Scientist: A tryptophan, next to last in its chain, stands out in the site on this target, a phage protein. The binder is a 64-residue minibinder.

The target sequence is: MKTLHGRCIRRWKLRFKDICDSKVSSYFRKRDLKGFCRESGVITADAMIEDMAFNNAKFDFDGEYHGWSPEFSKFFDENREKYITEAHLFLNEEATNDEIDDLIEEEISNWN

The starting design is: MTRRELERALKNSRLSHDFIKKIYDNAIANGGKGFTEAELRFYASNIDNLARAIRQLEAELAAQ

Folding the sequences together gives this model.
Amino acid sequence: MKTLHGRCIRRWKLRFKDICDSKVSSYFRKRDLKGFCRESGVITADAMIEDMAFNNAKFDFDGEYHGWSPEFSKFFDENREKYITEAHLFLNEEATNDEIDDLIEEEISNWN
Amino acid sequence: MTRRELERALKNSRLSHDFIKKIYDNAIANGGKGFTEAELRFYASNIDNLARAIRQLEAELAAQ
């Protein structure tokens, strides 16, 4: 089974493949691109997991408001490991390449 | 933004800034070969914007 983290890393590498194949040195590709894609892929995967864990906890908390509250914050902190683990397992199975790519583009949009 | 969100954004912005700066510096050192002028301006703009975003995120995190 391919992990979410490995898939995110691969999608980041694919996103910069055209630039790196034709416009930068082999040394840059093997050292700098690989390192960046590894770190960025981990960040993307962790963000996906944390966001799903948060939303699942919010749903279970049955709050009438969609923002933070001290009560929800305490509930989430007390149950964080459960929601993180469940989200991770779900995303390993169900995350699509399109979802990952959309987040990569959103992250790149922050460069403007 | 929550503290967690700020820390994540700061880490990502720093990583992106360093990467784009390496692309840009490599391109300039190589005389811009293979890059259009528009691409180089885009990267230069991204470097400046990310530096500003990093400073803003650092200030917000320090205010927590």
């Amino acid at each position: 089974m391919k992990t979410l983290h490995g898939r995110c890393i691969r999608r980041w590498k694919l996103r910069f493949k055209d630039i790196c194949d034709s416009k930068v040195s082999s040394y840059f590709r093997k050292r700098d691109l690989k390192g960046f894609c590894r770190e960025s892929g981990v960040i993307t995967a962790d963000a996906m997991i944390e966001d799903m864990a948060f939303n699942n906890a919010k749903f279970d908390f049955d709050g009438e408001y969609h923002g933070w509250s001290p009560e929800f914050s305490k509930f989430f902190d007390e149950n964080r490991e459960k929601y993180i683990t469940e989200a991770h397992l779900f995303l390993n199975e169900e995350a699509t390449n399109d979802e990952i790519d959309d987040l990569i583009e959103e992250e790149i949009s922050n460069w403007n | 933004m929550t503290r967690r969100e700020l820390e994540r954004a700061l880490k990502n912005s720093r990583l992106s800034h360093d990467f784009i700066k390496k692309i840009y510096d490599n391109a300039i050192a190589n005389g811009g070969k293979g890059f259009t002028e528009a691409e180089l301006r885009f990267y230069a703009s991204n470097i400046d914007n990310l530096a500003r975003a990093i400073r803003q995120l650092e200030a917000e995190l320090a205010a927590q």

How do they meet?

Colleague: Both binder helices touch that tryptophan, Trp111. Helix 1 also lies along the target's Phe28, Phe36 and Ile43, while the binder's loop meets target Lys23. All structures and outcomes here are computed rather than measured, so they may be mistaken. Each trial makes one substitution in the template, the best design so far, and is judged against it.

Scientist: In helix 2, binder Asn49 rests against the target's terminal Asn112. What does N49Y do?

Colleague: It is predicted to impair binding, so Asn49 stays. The variant has no reliable pose from which to read contacts. Perhaps the ring is too bulky beside the end of the target chain.

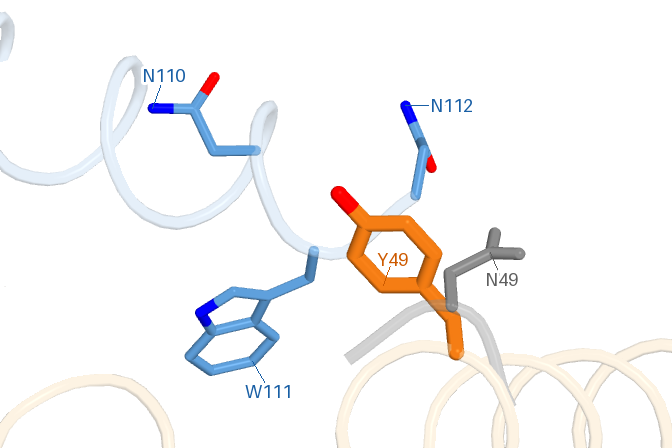
N49Y near target Asn110, Trp111 and Asn112, with the old side chain gray, the new one orange and target residues blue. Each close-up shows one of several predicted models, with close polar atoms joined by dashes; the discussion ignores those that don't recur across predictions.

Scientist: Next door, binder Leu50 touches target Trp111. What about L50F?

Colleague: That is predicted to be harmful, and the template keeps leucine. The variant's placement is uncertain, but a rigid phenyl ring may not fit where the smaller leucine meets the tryptophan.

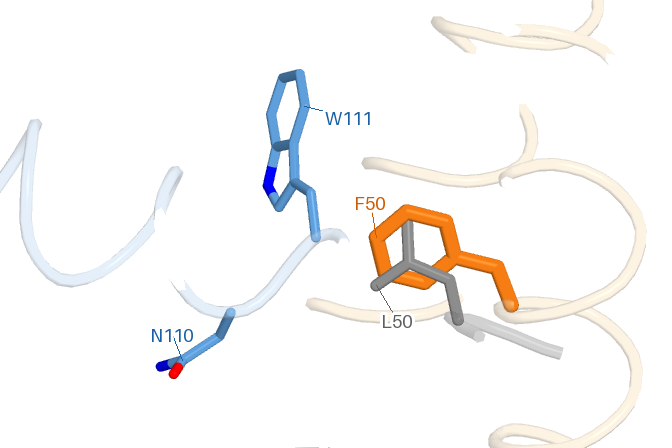
L50F beside target Asn110 and Trp111.

Scientist: In helix 1, binder Ile23 lies against target Phe28. How does I23S fare?

Colleague: Serine is predicted to impair binding and is not kept. No dependable pose emerges, though a small polar side chain would plausibly leave Phe28 with less nonpolar cover.

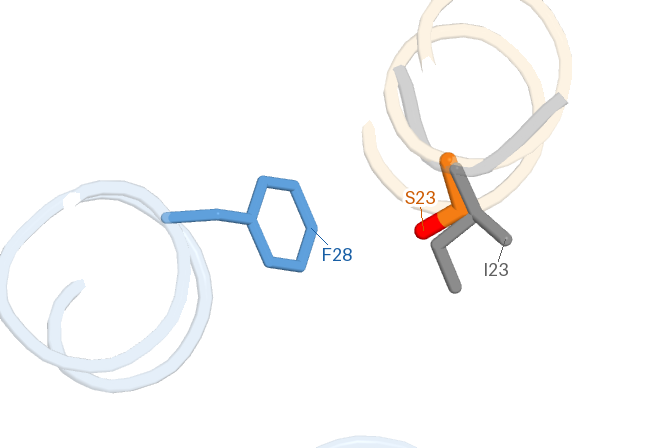
I23S near target Phe28, with the variant laid onto the earlier design's pose.

Scientist: Binder Asn46, in helix 2, contacts target Trp111. What happens with N46Q?

Colleague: It is predicted to improve binding and becomes the template. Gln46 still touches Trp111 and adds a hydrogen bond to target Asn112, which binder Phe42 now contacts too. The extra methylene probably gives the amide the reach it needs.

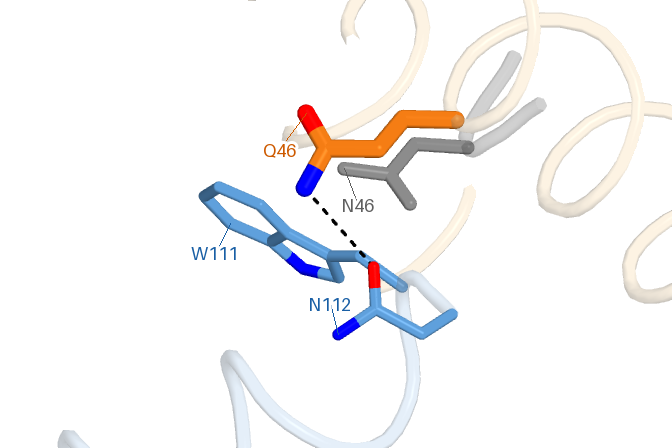
N46Q with target Trp111 and Asn112.

Scientist: Binder Lys11, in helix 1, only grazes target Glu39. And K11Q?

Colleague: The substitution is predicted to be harmless, with no real gain, so Lys11 remains. Gln11 settles against target Ile43, perhaps trading one marginal contact for another.

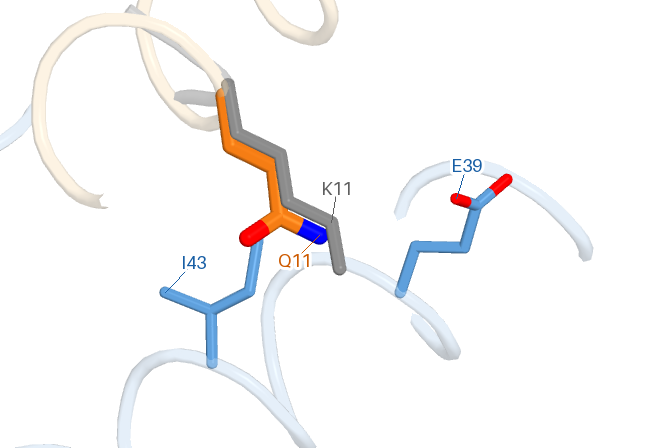
K11Q near target Glu39 and Ile43.

Scientist: In the binder's loop, Phe35 leans on target Lys23. What comes of F35Q?

Colleague: Predicted binding is essentially unchanged, and the template stands. Gln35 keeps that contact and hydrogen-bonds to the Lys23 backbone. Elsewhere, binder Arg8 gains a salt bridge to target Asp51, while binder Phe42 loses its contact with target Asn112. The gains and losses may cancel.

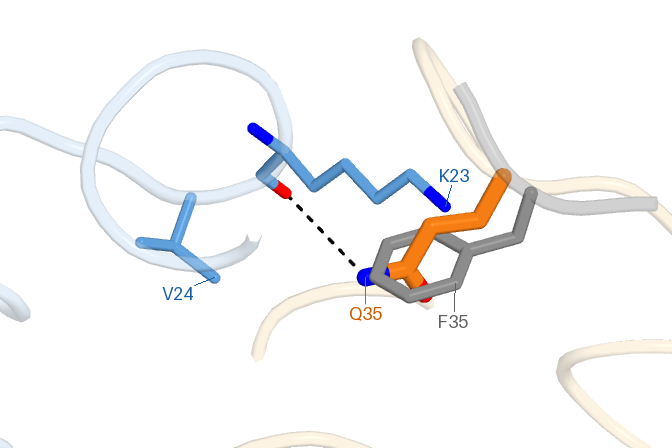
F35Q beside target Lys23 and Val24.

Scientist: Binder Asn26, in helix 1, has no consistent contact with the target. What does N26Y do?

Colleague: Tyrosine is predicted to be helpful and is carried forward. It lies against target Val24, Ser25 and Phe28 and hydrogen-bonds to the Ser25 backbone. The likely benefit is that a larger, more hydrophobic side chain covers a patch that asparagine leaves open.

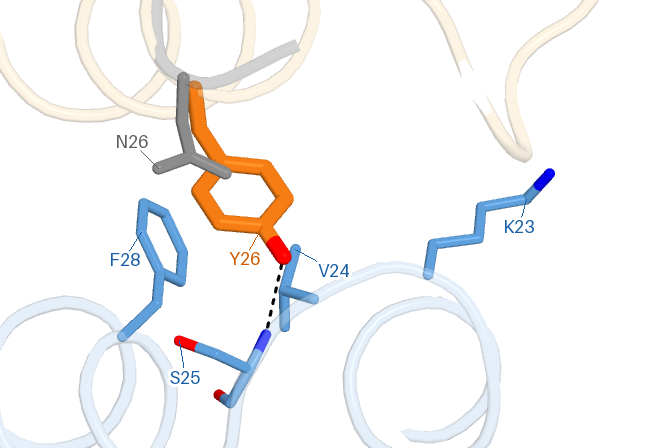
N26Y with target Lys23, Val24, Ser25 and Phe28.

Scientist: Binder Ile20, also in helix 1, sits against target Trp111. How about I20Y?

Colleague: It is predicted to impair binding severely, so Ile20 stays. Tyr20 still touches Trp111 and hydrogen-bonds to target Asn112, but contacts change all along the helix. Binder Arg4, Leu15 and Phe19 pick up target Asp51, Ile43 and Trp111, respectively. Binder Arg8 loses target Ala47 and its salt bridge to Glu50, and binder Asn12 loses target Ile43. The big ring may shift the whole helix, at a cost the new contacts cannot repay.

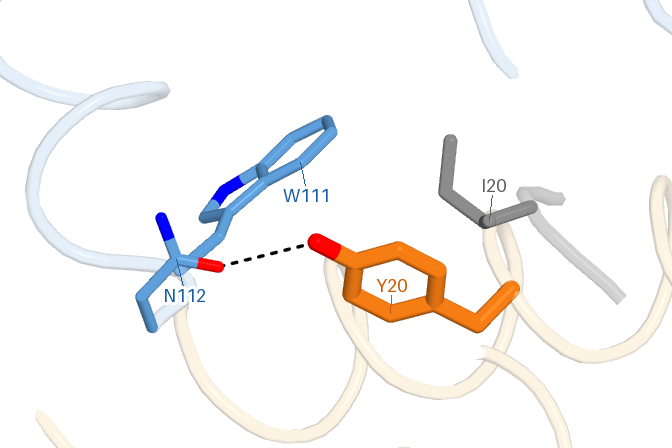
I20Y beside target Trp111 and Asn112.

Scientist: In helix 2, binder Phe42 contacts target Asn112. What is the effect of F42L?

Colleague: Binding is predicted to improve, and Leu42 joins the template. It scarcely reaches Asn112, so the contacts do not explain the gain.

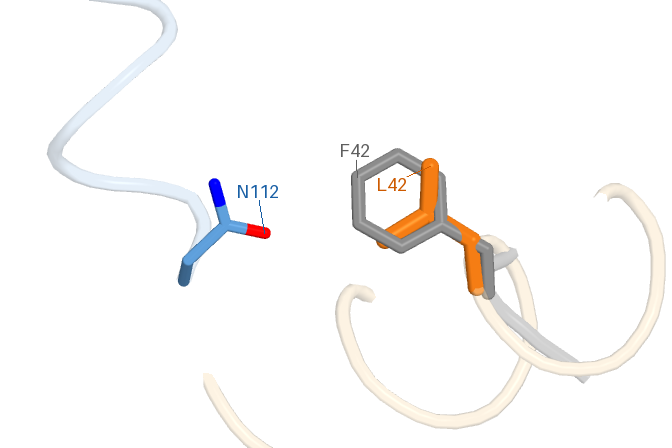
F42L near target Asn112.

Scientist: Binder Asn12, in helix 1, touches target Ile43 and Glu107. What follows from N12Q?

Colleague: This is predicted to be helpful, and the template takes it. Gln12 keeps both contacts and adds a hydrogen bond to target Ser40. The longer side chain probably brings its amide within range of the serine.

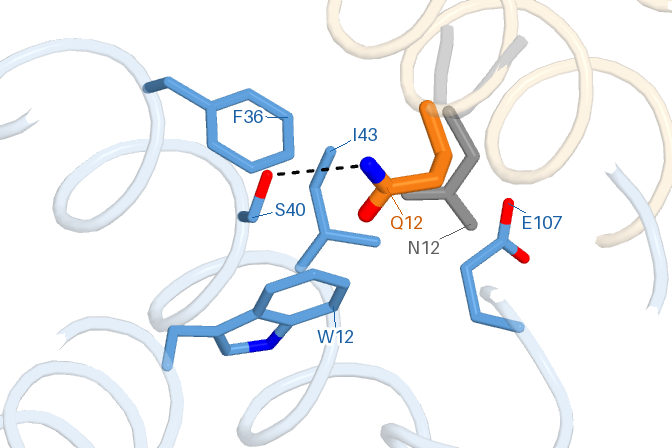
N12Q among target Trp12, Phe36, Ser40, Ile43 and Glu107.

Scientist: The binder's own Glu39, in helix 2, forms a salt bridge with target Lys23. What about E39Y?

Colleague: That is predicted to be harmful, so glutamate is retained. Tyr39 finds no lasting partner, and the backbone hydrogen bond from binder Gly34 to Lys23 disappears too, although binder Gln12 gains packing against target Ser40. The charge pair may help hold the lysine where the binder's loop can meet it.

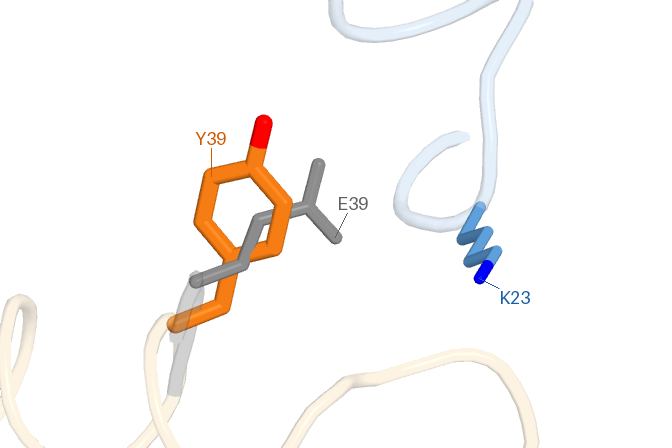
E39Y near target Lys23.

Scientist: Early in helix 1, binder Arg4 touches target Glu50 and forms a salt bridge with it, but also sits near the like-charged target Arg80. How does R4K do?

Colleague: Lysine is predicted to be neutral for binding, so Arg4 stays. Lys4 loses the Glu50 contacts and remains close to Arg80. This suggests that the salt bridge is worth little, as is common at an interface's edge, where water competes for charges.

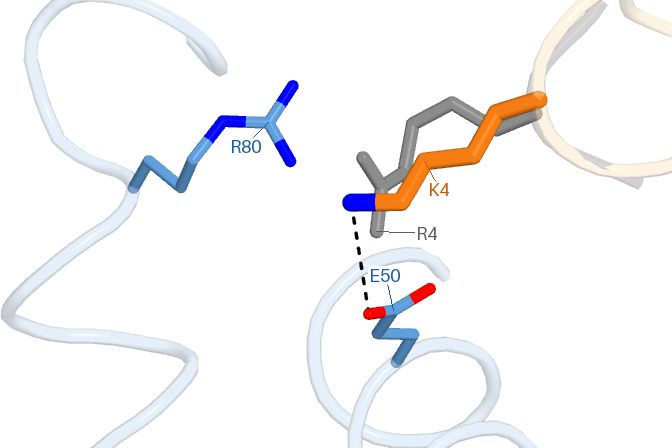
R4K with target Glu50 and Arg80.

Scientist: Binder Tyr26 covers target Val24, Ser25 and Phe28, with a hydrogen bond to the Ser25 backbone. What happens with Y26I?

Colleague: The swap is predicted to be harmless, though no better, and the template keeps tyrosine. Ile26 touches only Phe28. Binder Lys22 also loses contact with Phe28, as does binder Asn49 with target Asn112. Since isoleucine does about as well, nonpolar contact with Phe28 from position 26 probably matters more than the hydrogen bond.

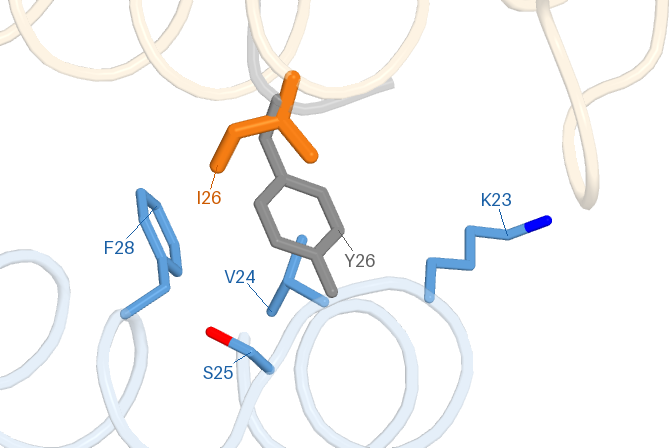
Y26I with target Lys23, Val24, Ser25 and Phe28.

Scientist: Midway along helix 1, binder Leu15 rests on target Phe36 and Glu39. And L15D?

Colleague: Aspartate is predicted to impair binding and is dropped. It still touches Phe36 but puts a negative charge near target Glu39. Binder Lys11 gains a salt bridge to that glutamate, while binder Arg4 loses its bridge to target Glu50. Charge repulsion and the cost of stripping water from a carboxylate beside a phenyl ring are the likely causes.

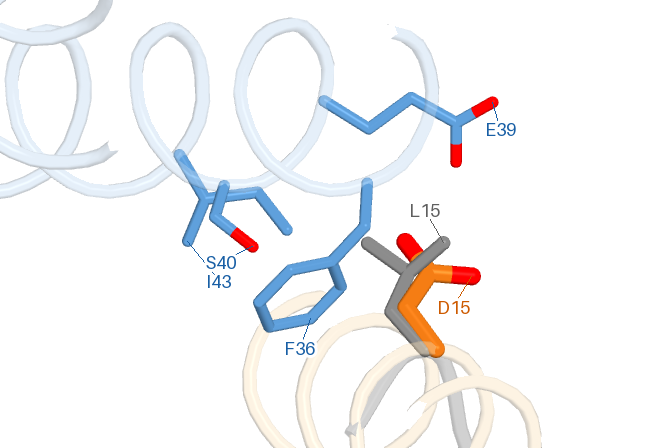
L15D near target Phe36, Glu39, Ser40 and Ile43.

Scientist: Binder Leu42 just brushes target Asn112. What does L42Y bring?

Colleague: It is predicted to leave binding about the same, so Leu42 remains. Tyr42 hydrogen-bonds to Asn112. Since tyrosine matches leucine, size alone is unlikely to explain phenylalanine's poorer showing; perhaps the hydrogen bond offsets some cost of the ring.

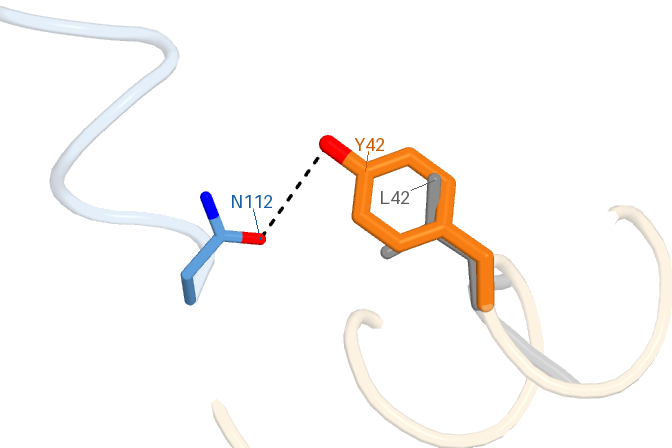
L42Y beside target Asn112.

Scientist: Binder Asn49 now hydrogen-bonds to the backbone of target Trp111 and Asn112 and lies against the latter. How does N49G fare?

Colleague: Glycine is predicted to be harmless but offers no advantage, so the template is unchanged. Gly49 hardly touches either residue. Binder Gln46 trades its hydrogen bond to Asn112 for packing, and binder Gln12 gains packing against target Ser40. Taken with N49Y, this suggests that position 49 tolerates losing its side chain better than gaining a bulky one.

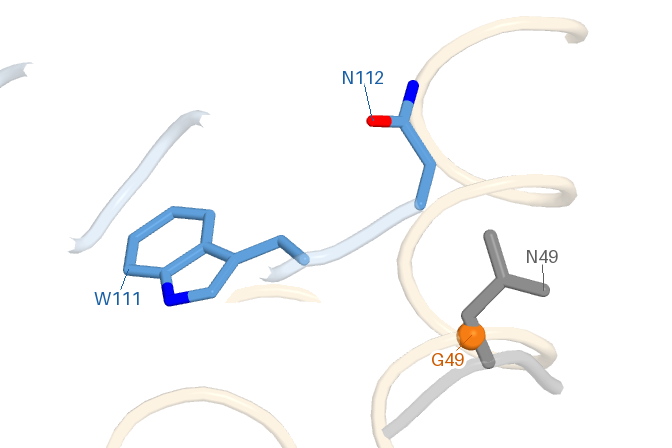
N49G near target Trp111 and Asn112.

Scientist: In helix 1, binder Lys22 lies along target Phe28 and Asp32 and forms a salt bridge with the aspartate. What about K22R?

Colleague: No appreciable change in binding is predicted, and Lys22 stays. Arg22 makes the same contacts, although binder Asn49 loses its packing against target Asn112. Either long, positively charged side chain seems able to do the job.

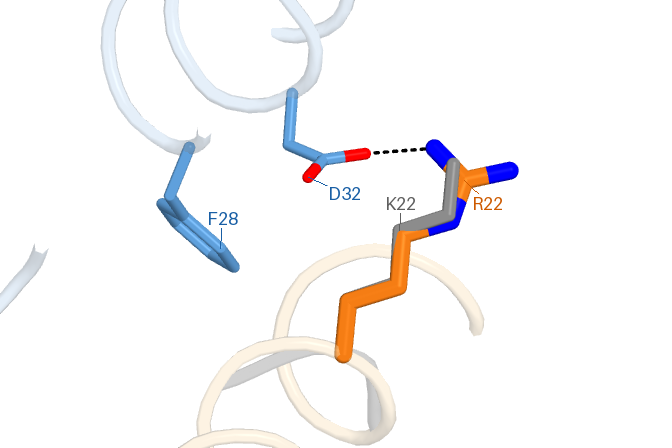
K22R with target Phe28 and Asp32.

Scientist: Which design ranks highest overall?

Colleague: The one carrying N46Q, N26Y, F42L and N12Q. It is predicted to bind far better than the starting design, and its interface is modelled with confidence.

Its sequence is: MTRRELERALKQSRLSHDFIKKIYDYAIANGGKGFTEAELRLYASQIDNLARAIRQLEAELAAQ

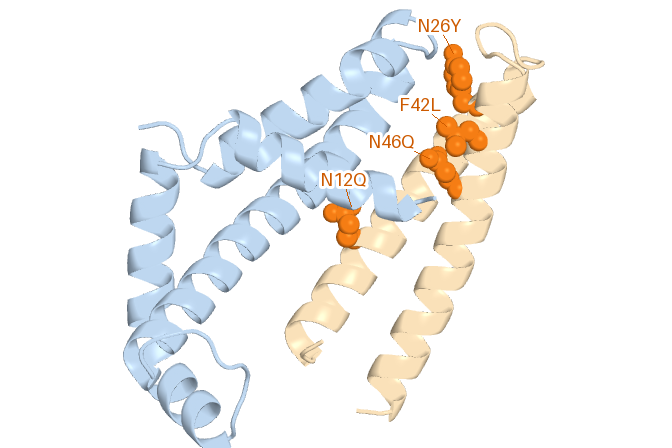
The whole final complex, with the target pale blue, the binder pale orange and the side chains that differ from the start as orange spheres.

Scientist: What does this target want from a binder?

Colleague: The predictions favor a hydrophobic face on helix 1, with binder Leu15 on target Phe36, and binder Ile23 plus tyrosine or isoleucine at 26 on target Phe28. Binder Phe19 sits among target Phe16, Phe28, Leu33 and Phe36, though no trial tests it. Around target Trp111, they favor the binder's aliphatic Ile20 and Leu50 over the aromatic replacements tried.

Among polar contacts, they favor glutamine over asparagine at binder positions 12 and 46, reaching target Ser40 and Asn112, and glutamate at binder position 39 to pair with target Lys23. Lysine or arginine at binder position 22 suits target Asp32. Binder positions 4, 11 and 35 tolerate the substitutions tried, and 42 does better with leucine or tyrosine than with phenylalanine.

In the binder, the predictions argue against large rings at 49, 50 and above all 20, a negative charge at 15, a small polar residue at 23, and giving up the acid at 39.